# Nanobody design against a DUF4406 domain-containing protein

Target, a DUF4406 domain-containing protein from Bacillota: MKKLFISQPMRGKTDEEILAERADAVQSARDALGEEVEVIDSFFGTSDMSHALEYLGESLKLLARADIAYFAPGWNEARGCKIEHVCAEEYGIHHIDA

Starting nanobody, numbered sequentially along the chain: QVQLVETGGGLVQPGGSLRLSCTASGFTFSRRIMTWYRQAPGKQRELVAVIFPSGNQTNYTDSVRGRFTISRDNTKNMVYLQMNSLKPEDTAVYYCNVHRGDSWGQGTQVTVSS

Modelled complex:
Amino acid sequence: MKKLFISQPMRGKTDEEILAERADAVQSARDALGEEVEVIDSFFGTSDMSHALEYLGESLKLLARADIAYFAPGWNEARGCKIEHVCAEEYGIHHIDA
Amino acid sequence: QVQLVETGGGLVQPGGSLRLSCTASGFTFSRRIMTWYRQAPGKQRELVAVIFPSGNQTNYTDSVRGRFTISRDNTKNMVYLQMNSLKPEDTAVYYCNVHRGDSWGQGTQVTVSS
């Protein structure tokens, strides 16, 4: 099953908005690939990542494993999402910018 | 600024062929997934065909599979749509874009009529 990484800024969004964006990300990736996708979840069952840079490091490990990445609306205004986007471009990870 | 210019549309009879072209600028074309969309009067814009950066991976909506072929030329920043065995239901304005992009060209009209 193809792996989808979602780069999603969370600030100021409700749970409903976050879920809707994730559903749109899945559909966009399905449309591009023509097959089902598995979302690579950024939650690894730990709350110990107290530093933004550590969170970004874990996200980049997930991005490195993705077949496709989706950059949700607002990504180009969020520091972490912008860094993930540069990495996707520089390392040749296929991506969709919403 | 993303700019997309579609050309090659026209009036053809059922069973005919057309080749659409799209010139893209304002982004790193060779790294982006590109998509042809179409919009018939009174309908929502719909996905037609998708092409990945290498040109070797594509996807098509079911109604055009086997009749339409998407291709790209990364040296010229161009995307193409070869449309064969055209049907009246293919009548629409055709648009190219970055996949899920929100900057649109004027499109090119394709009319299939006897």

None of these nanobodies was made or assayed, so every structure and binding effect below is a prediction.

## Trial 1: Arg32 to His, Ser54 to Asp

The binder's Arg32, in CDR1, lay against target Asp97 and formed a salt bridge with it, while Ser54 in CDR2 had no lasting contact. Together the swaps were predicted to be helpful, and the variant became the running best. His32 only grazed Asp97, and Asp54 stayed clear of the target. The contacts did not explain the gain, but the salt bridge appeared dispensable.

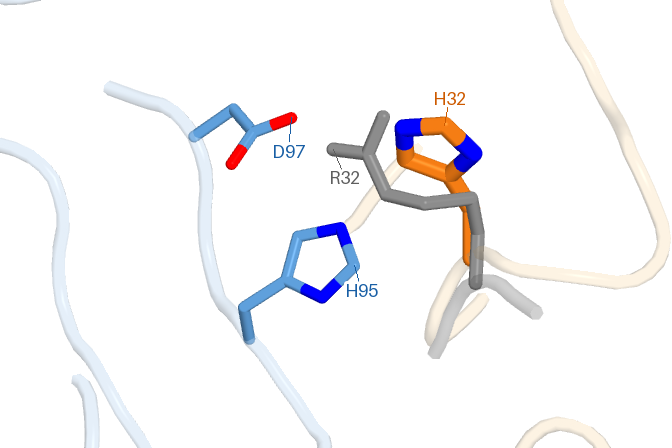
Arg32 to His near target His95 and Asp97, with the old side chain gray, the new one orange and target residues blue. Dashes in these pictures mark polar contacts in a single prediction; the text goes by what most predictions agree on, which may be fewer bonds.

## Trial 2: Ile33 to Val, Arg100 to Asn

The binder's Ile33, in CDR1, brushed the target's strand residues Ile68, His95 and Ile96. Arg100 in CDR3 rested on target Ser28 and Ile96. The pair was predicted to be very harmful and was dropped. No reliable binding arrangement emerged. Shortening both side chains may have left the strands poorly covered, though either swap could have been responsible.

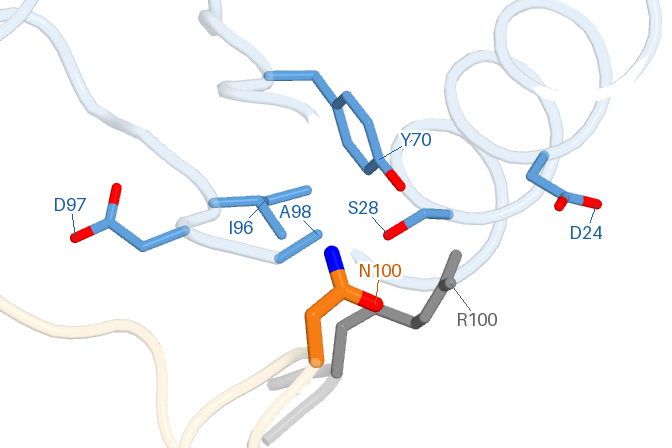
Arg100 to Asn, overlaid on the earlier pose, near target Ser28 and Ile96.

## Trial 3: Arg31 to Thr, Phe52 to Leu

In CDR1, binder Arg31 formed a salt bridge with target Glu89. In CDR2, Phe52 sat against target Ala32, Leu33, Ile68 and His94. These swaps were predicted to be strongly harmful, so the running best stood. The variant could not be placed confidently on the target. Threonine carries no charge and leucine lacks a broad aromatic face, so either loss might have mattered.

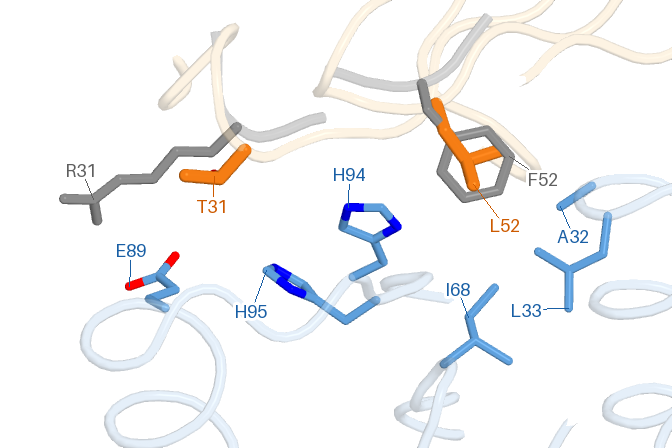
Phe52 to Leu and Arg31 to Thr, with target Ala32, Leu33, Ile68, Glu89 and His94.

## Trial 4: Asn56 to Ser

The binder's Asn56, in CDR2, had no persistent contact with the target. Serine here was predicted to be harmful and was not kept. It made no steady contact either, leaving the result without a direct explanation.

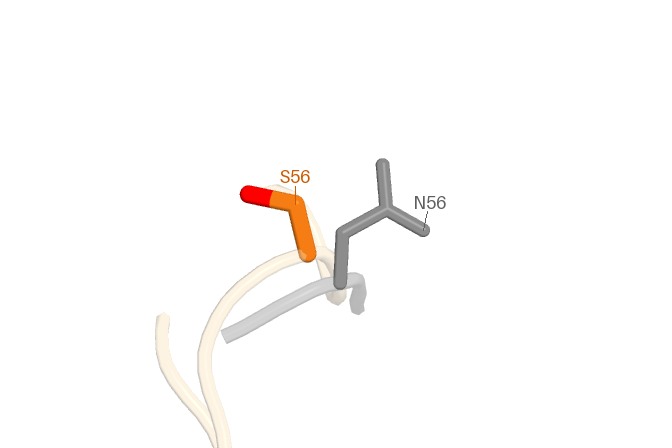
Asn56 to Ser, with no target residue near enough to draw.

## Trial 5: Gln57 to Val, Arg100 to Gly

Binder Gln57 in CDR2 lightly touched target Leu33 and His94, and Arg100 still leaned on target Ser28 and Ile96. The combination was predicted to be helpful and was carried forward.

Val57 had no regular contact, while Gly100 skimmed target Ser28, Ile96, Asp97 and Ala98. Elsewhere, binder Arg31 gained a salt bridge to target Glu90, and binder Asn59 stopped packing against target Gly34. Glycine's small size and backbone freedom may have helped CDR3 settle, but its effect could not be separated from that of Val57.

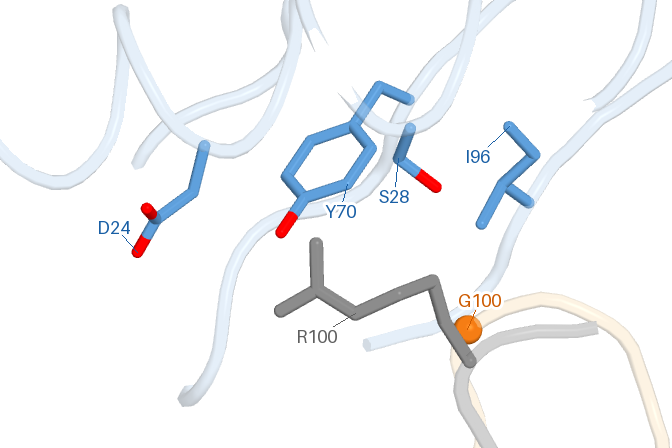
Arg100 to Gly beside target Asp24, Ser28, Tyr70 and Ile96.

## Trial 6: His32 to Tyr, Phe52 to Asn

In the running best, binder His32 hydrogen-bonded to target Asp97, and Phe52 covered target Ala32, Leu33 and His94. Changing both was predicted to be very harmful, and neither swap was kept. The complex had no dependable pose. Small, polar asparagine was probably a poor match for that largely nonpolar patch, though the longer tyrosine could also have upset the contact with Asp97.

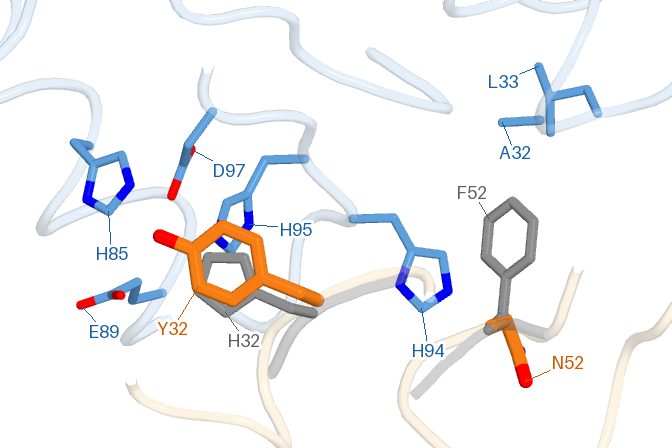
Phe52 to Asn and His32 to Tyr, overlaid on the earlier pose, near target Ala32, Leu33, His94 and Asp97.

## Trial 7: His99 to Arg

The binder's His99, in CDR3, hydrogen-bonded to the side chain and backbone of target Ser28 and nestled against target Asp31, Ala32 and Ile96. Arginine was predicted to be severely harmful and was discarded. No convincing complex formed. Although arginine can donate hydrogen bonds, its long, charged side chain probably could not reproduce the fit of a compact ring between helix and strand.

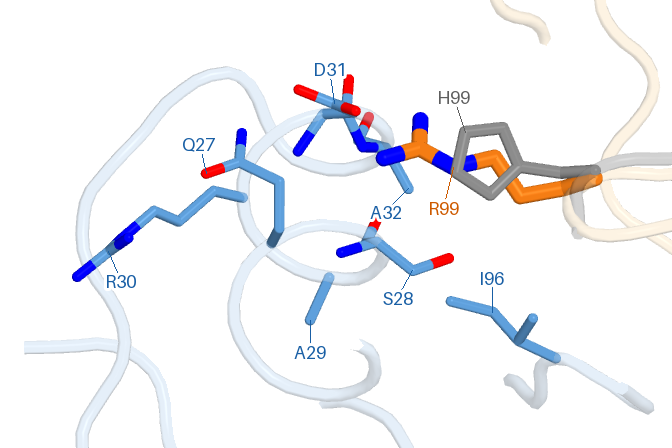
His99 to Arg, overlaid on the earlier pose, among target Ser28, Asp31, Ala32 and Ile96.

## Trial 8: Gly100 to Val

Binder Gly100 made only glancing contact with target Ser28, Ile96, Asp97 and Ala98. With valine, the effect was predicted to be very harmful, and glycine stayed. The binding pose became uncertain. Size alone was an unlikely cause, since arginine had fitted earlier. Valine branches close to the backbone and may have distorted the loop next to binder His99.

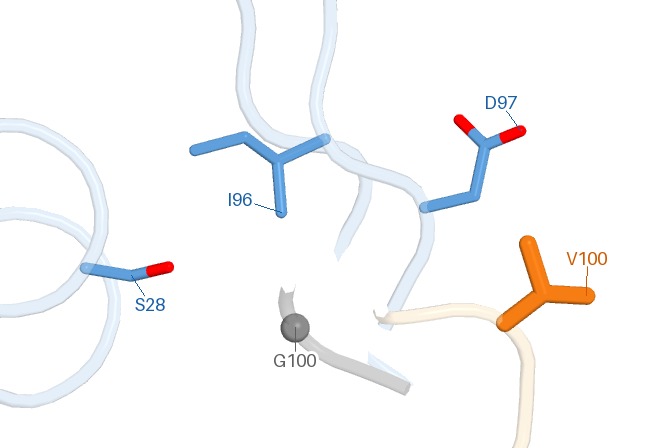
Gly100 to Val, overlaid on the earlier pose, near target Ser28, Ile96 and Asp97.

## Trial 9: Asn56 to Ser

Binder Asn56 still had no steady target contact, but the running best now carried Val57 and Gly100. In this setting the swap was predicted to be helpful, and it joined the running best.

Ser56 itself stayed off the target. Nearby, binder Thr58 gained a hydrogen bond to the backbone of target Ala32 and packed against target Leu33. Binder Asn59 returned to target Gly34, while binder Arg31 lost its salt bridge to target Glu90. Serine may have let CDR2 sit better on the end of the helix. The contrast with trial 4 suggested that its effect depended on the surrounding sequence.

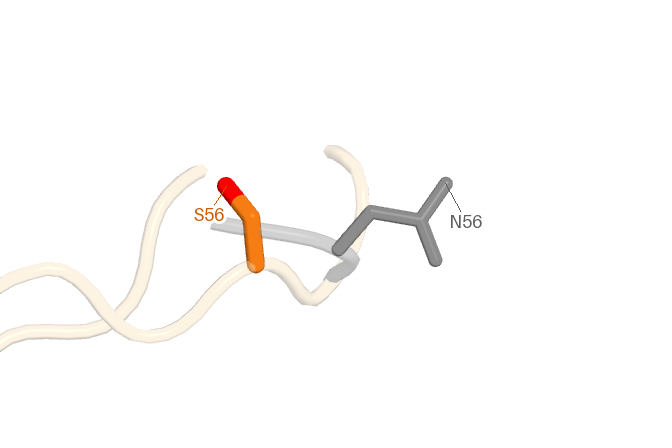
Asn56 to Ser, with no target residue within drawing range.

## Trial 10: His99 to Ile

Binder His99 remained hydrogen-bonded to target Ser28 and in contact with target Asp31, Ala32 and Ile96. Isoleucine was predicted to be strongly harmful and was rejected. It still packed against Ala32 and Ile96, but the Asp31 contact and the hydrogen bonding to Ser28 disappeared. Taken with the arginine result, this suggested that the site needed both histidine's shape and its polar ring nitrogens.

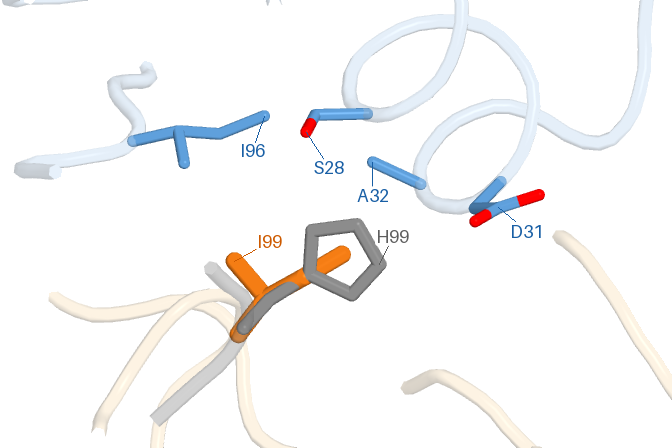
His99 to Ile among target Ser28, Asp31, Ala32 and Ile96.

## Trial 11: Thr58 to Ala

In CDR2, binder Thr58 hydrogen-bonded to the backbone of target Ala32 and lay against target Leu33. Trimming it to alanine was predicted to be very harmful, so threonine was retained.

Ala58 only brushed those residues. Binder Phe52 lost its packing on target Ala32, and binder Pro53 came away from target His94. A new salt bridge from binder Arg31 to target Glu89 and packing of binder Asn59 on target Leu33 did not compensate. Threonine's hydroxyl and methyl groups probably helped hold the whole loop against the helix end.

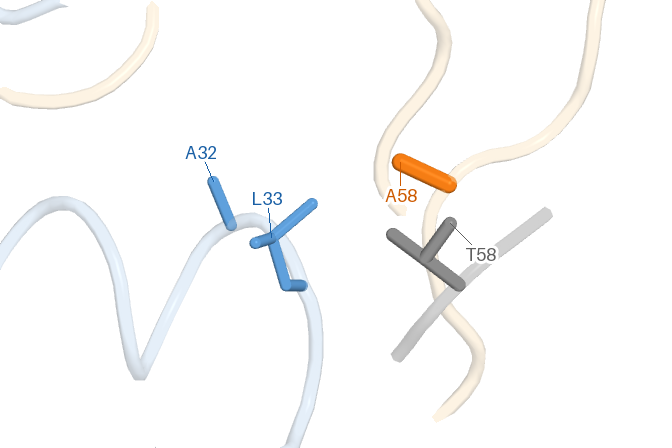
Thr58 to Ala beside target Ala32 and Leu33.

## Trial 12: His32 to Pro, Val50 to Arg

Binder His32 was hydrogen-bonded to target Asp97, and Val50 in CDR2 rested on target Ala32. The two swaps were predicted to be severely harmful and went no further. No trustworthy pose was found. Proline cannot donate that hydrogen bond and restricts the backbone, while arginine would bring bulk and charge to a small nonpolar contact. Either could have accounted for the result.

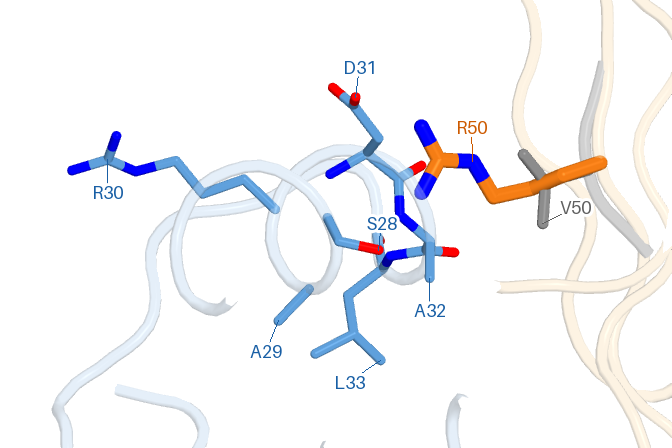
Val50 to Arg, overlaid on the earlier pose, near target Asp31, Ala32 and Leu33.

## Trial 13: Val50 to His

This time binder Val50, which sat against target Ala32, was changed alone. Histidine was predicted to be very harmful, leaving the running best unchanged. The nanobody had no well-defined position on the target. A larger, more polar ring probably did not fit where valine met the helix so closely.

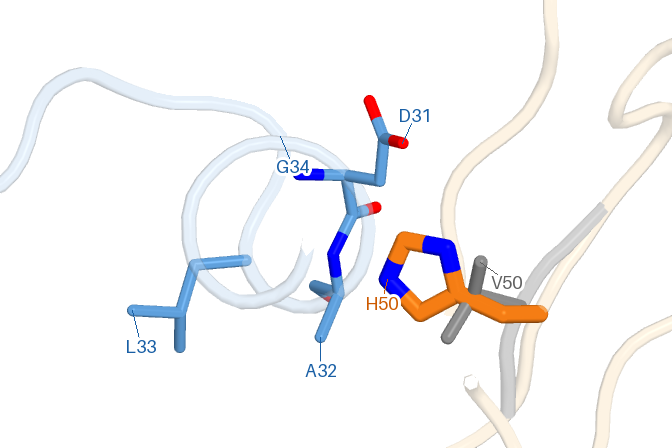
Val50 to His, overlaid on the earlier pose, near target Asp31, Ala32, Leu33 and Gly34.

## Trial 14: Thr58 to Phe, Asn59 to Tyr

Binder Thr58 hydrogen-bonded to the backbone of target Ala32 and touched target Leu33. Its CDR2 neighbor Asn59 hydrogen-bonded to the backbone of target Asp31 and lay on target Gly34. The aromatic pair was predicted to be strongly harmful and was set aside. The modelled complex was unreliable. Exposed backbone at a helix end generally suits short polar side chains, and either ring may have disrupted that pairing.

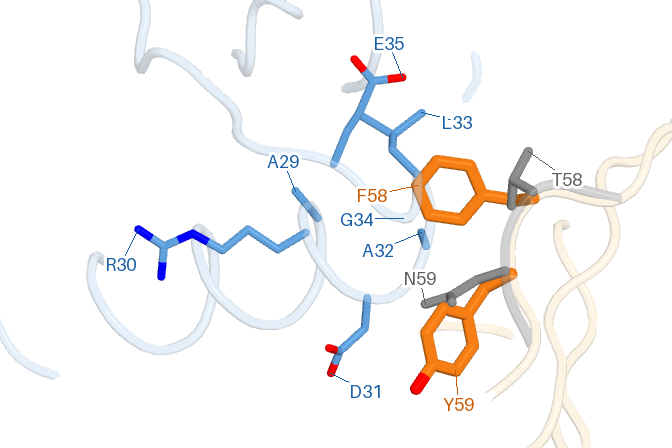
Thr58 to Phe and Asn59 to Tyr, overlaid on the earlier pose, near target Asp31, Ala32, Leu33 and Gly34.

## Trial 15: Phe52 to Tyr, Thr58 to Asn

Binder Phe52 contacted target Ala32, Leu33 and His94, while Thr58 held the Ala32 backbone and the side of Leu33. These swaps were predicted to be very harmful together and were not adopted. No clear binding mode remained. Tyrosine might have buried an unpaired hydroxyl, or asparagine might have missed threonine's combination of hydrogen bonding and nonpolar packing.

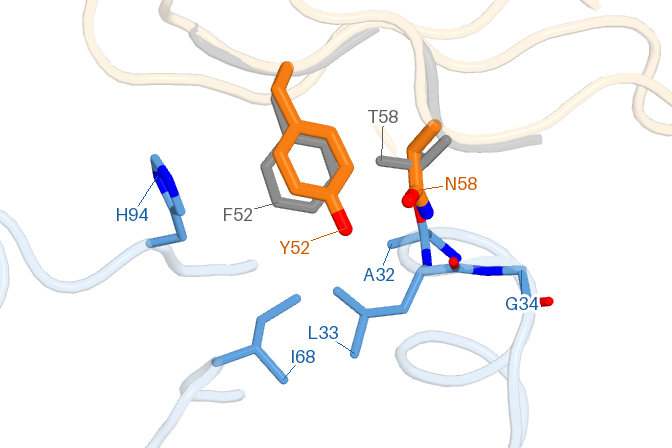
Phe52 to Tyr and Thr58 to Asn, overlaid on the earlier pose, near target Ala32, Leu33 and His94.

## Trial 16: Ile33 to Leu, Val50 to Met

Binder Ile33 grazed target Ala32, Ile68, His95 and Ile96, and Val50 pressed on Ala32. The pair was predicted to be severely harmful and was dropped. Its placement on the target was uncertain. Both new residues were still hydrophobic, so shape or length was the likelier problem, though neither swap was tried alone.

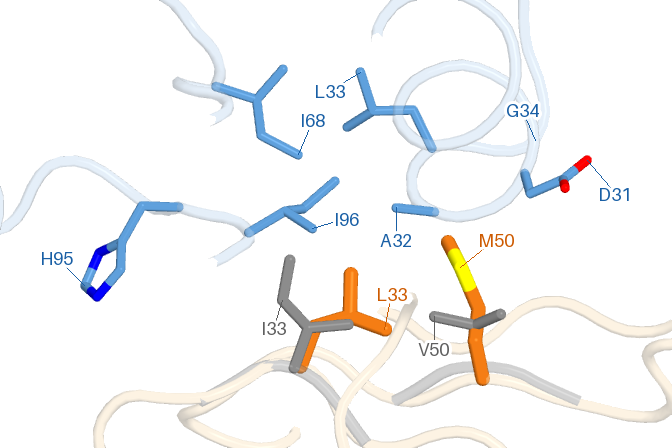
Val50 to Met and Ile33 to Leu, overlaid on the earlier pose, near target Ala32, Ile68, His95 and Ile96.

## The overall best design

The best design came from trial 9 and carried His32, Asp54, Ser56, Val57 and Gly100. It was predicted to be far better than the start, with a confidently modelled interface.

Final nanobody: QVQLVETGGGLVQPGGSLRLSCTASGFTFSRHIMTWYRQAPGKQRELVAVIFPDGSVTNYTDSVRGRFTISRDNTKNMVYLQMNSLKPEDTAVYYCNVHGGDSWGQGTQVTVSS

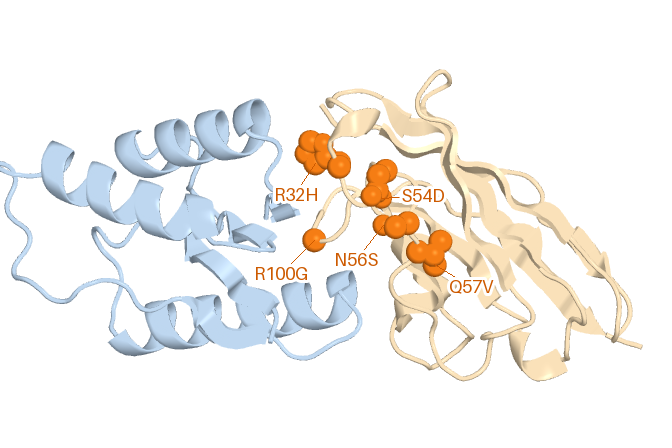
The final complex, with the target pale blue, the binder pale orange and side chains that differ from the start as orange spheres.

## What the target wanted from a binder

The predictions favored a close fit around the target's helix from Ser28 to Leu33 and the neighboring stretch from His94 to Asp97. Single swaps gave the clearest support for three binder positions: histidine at 99, hydrogen-bonding to target Ser28; threonine at 58, pairing with the backbone of target Ala32; and small, nonpolar valine at 50, resting on that same alanine.

Binder Phe52 covered target Ala32, Leu33 and His94, and binder Asn59 bonded to the backbone of target Asp31. Both looked worth keeping, as did binder Ile33, although all three were changed only alongside other residues. Binder Leu47 on target Asp31 and binder Pro53 on target His94 added packing but were never varied. Salt bridges seemed less important: binder Arg31 ended up hydrogen-bonded to the backbone of target Glu89, and binder His32 to target Asp97.

On the binder, the predictions argued against larger side chains at 50, losing the hydroxyl at 58, arginine or isoleucine at 99, and valine in place of Gly100. Positions with little target contact still mattered, and serine at 56 was favored only once Val57 and Gly100 were present.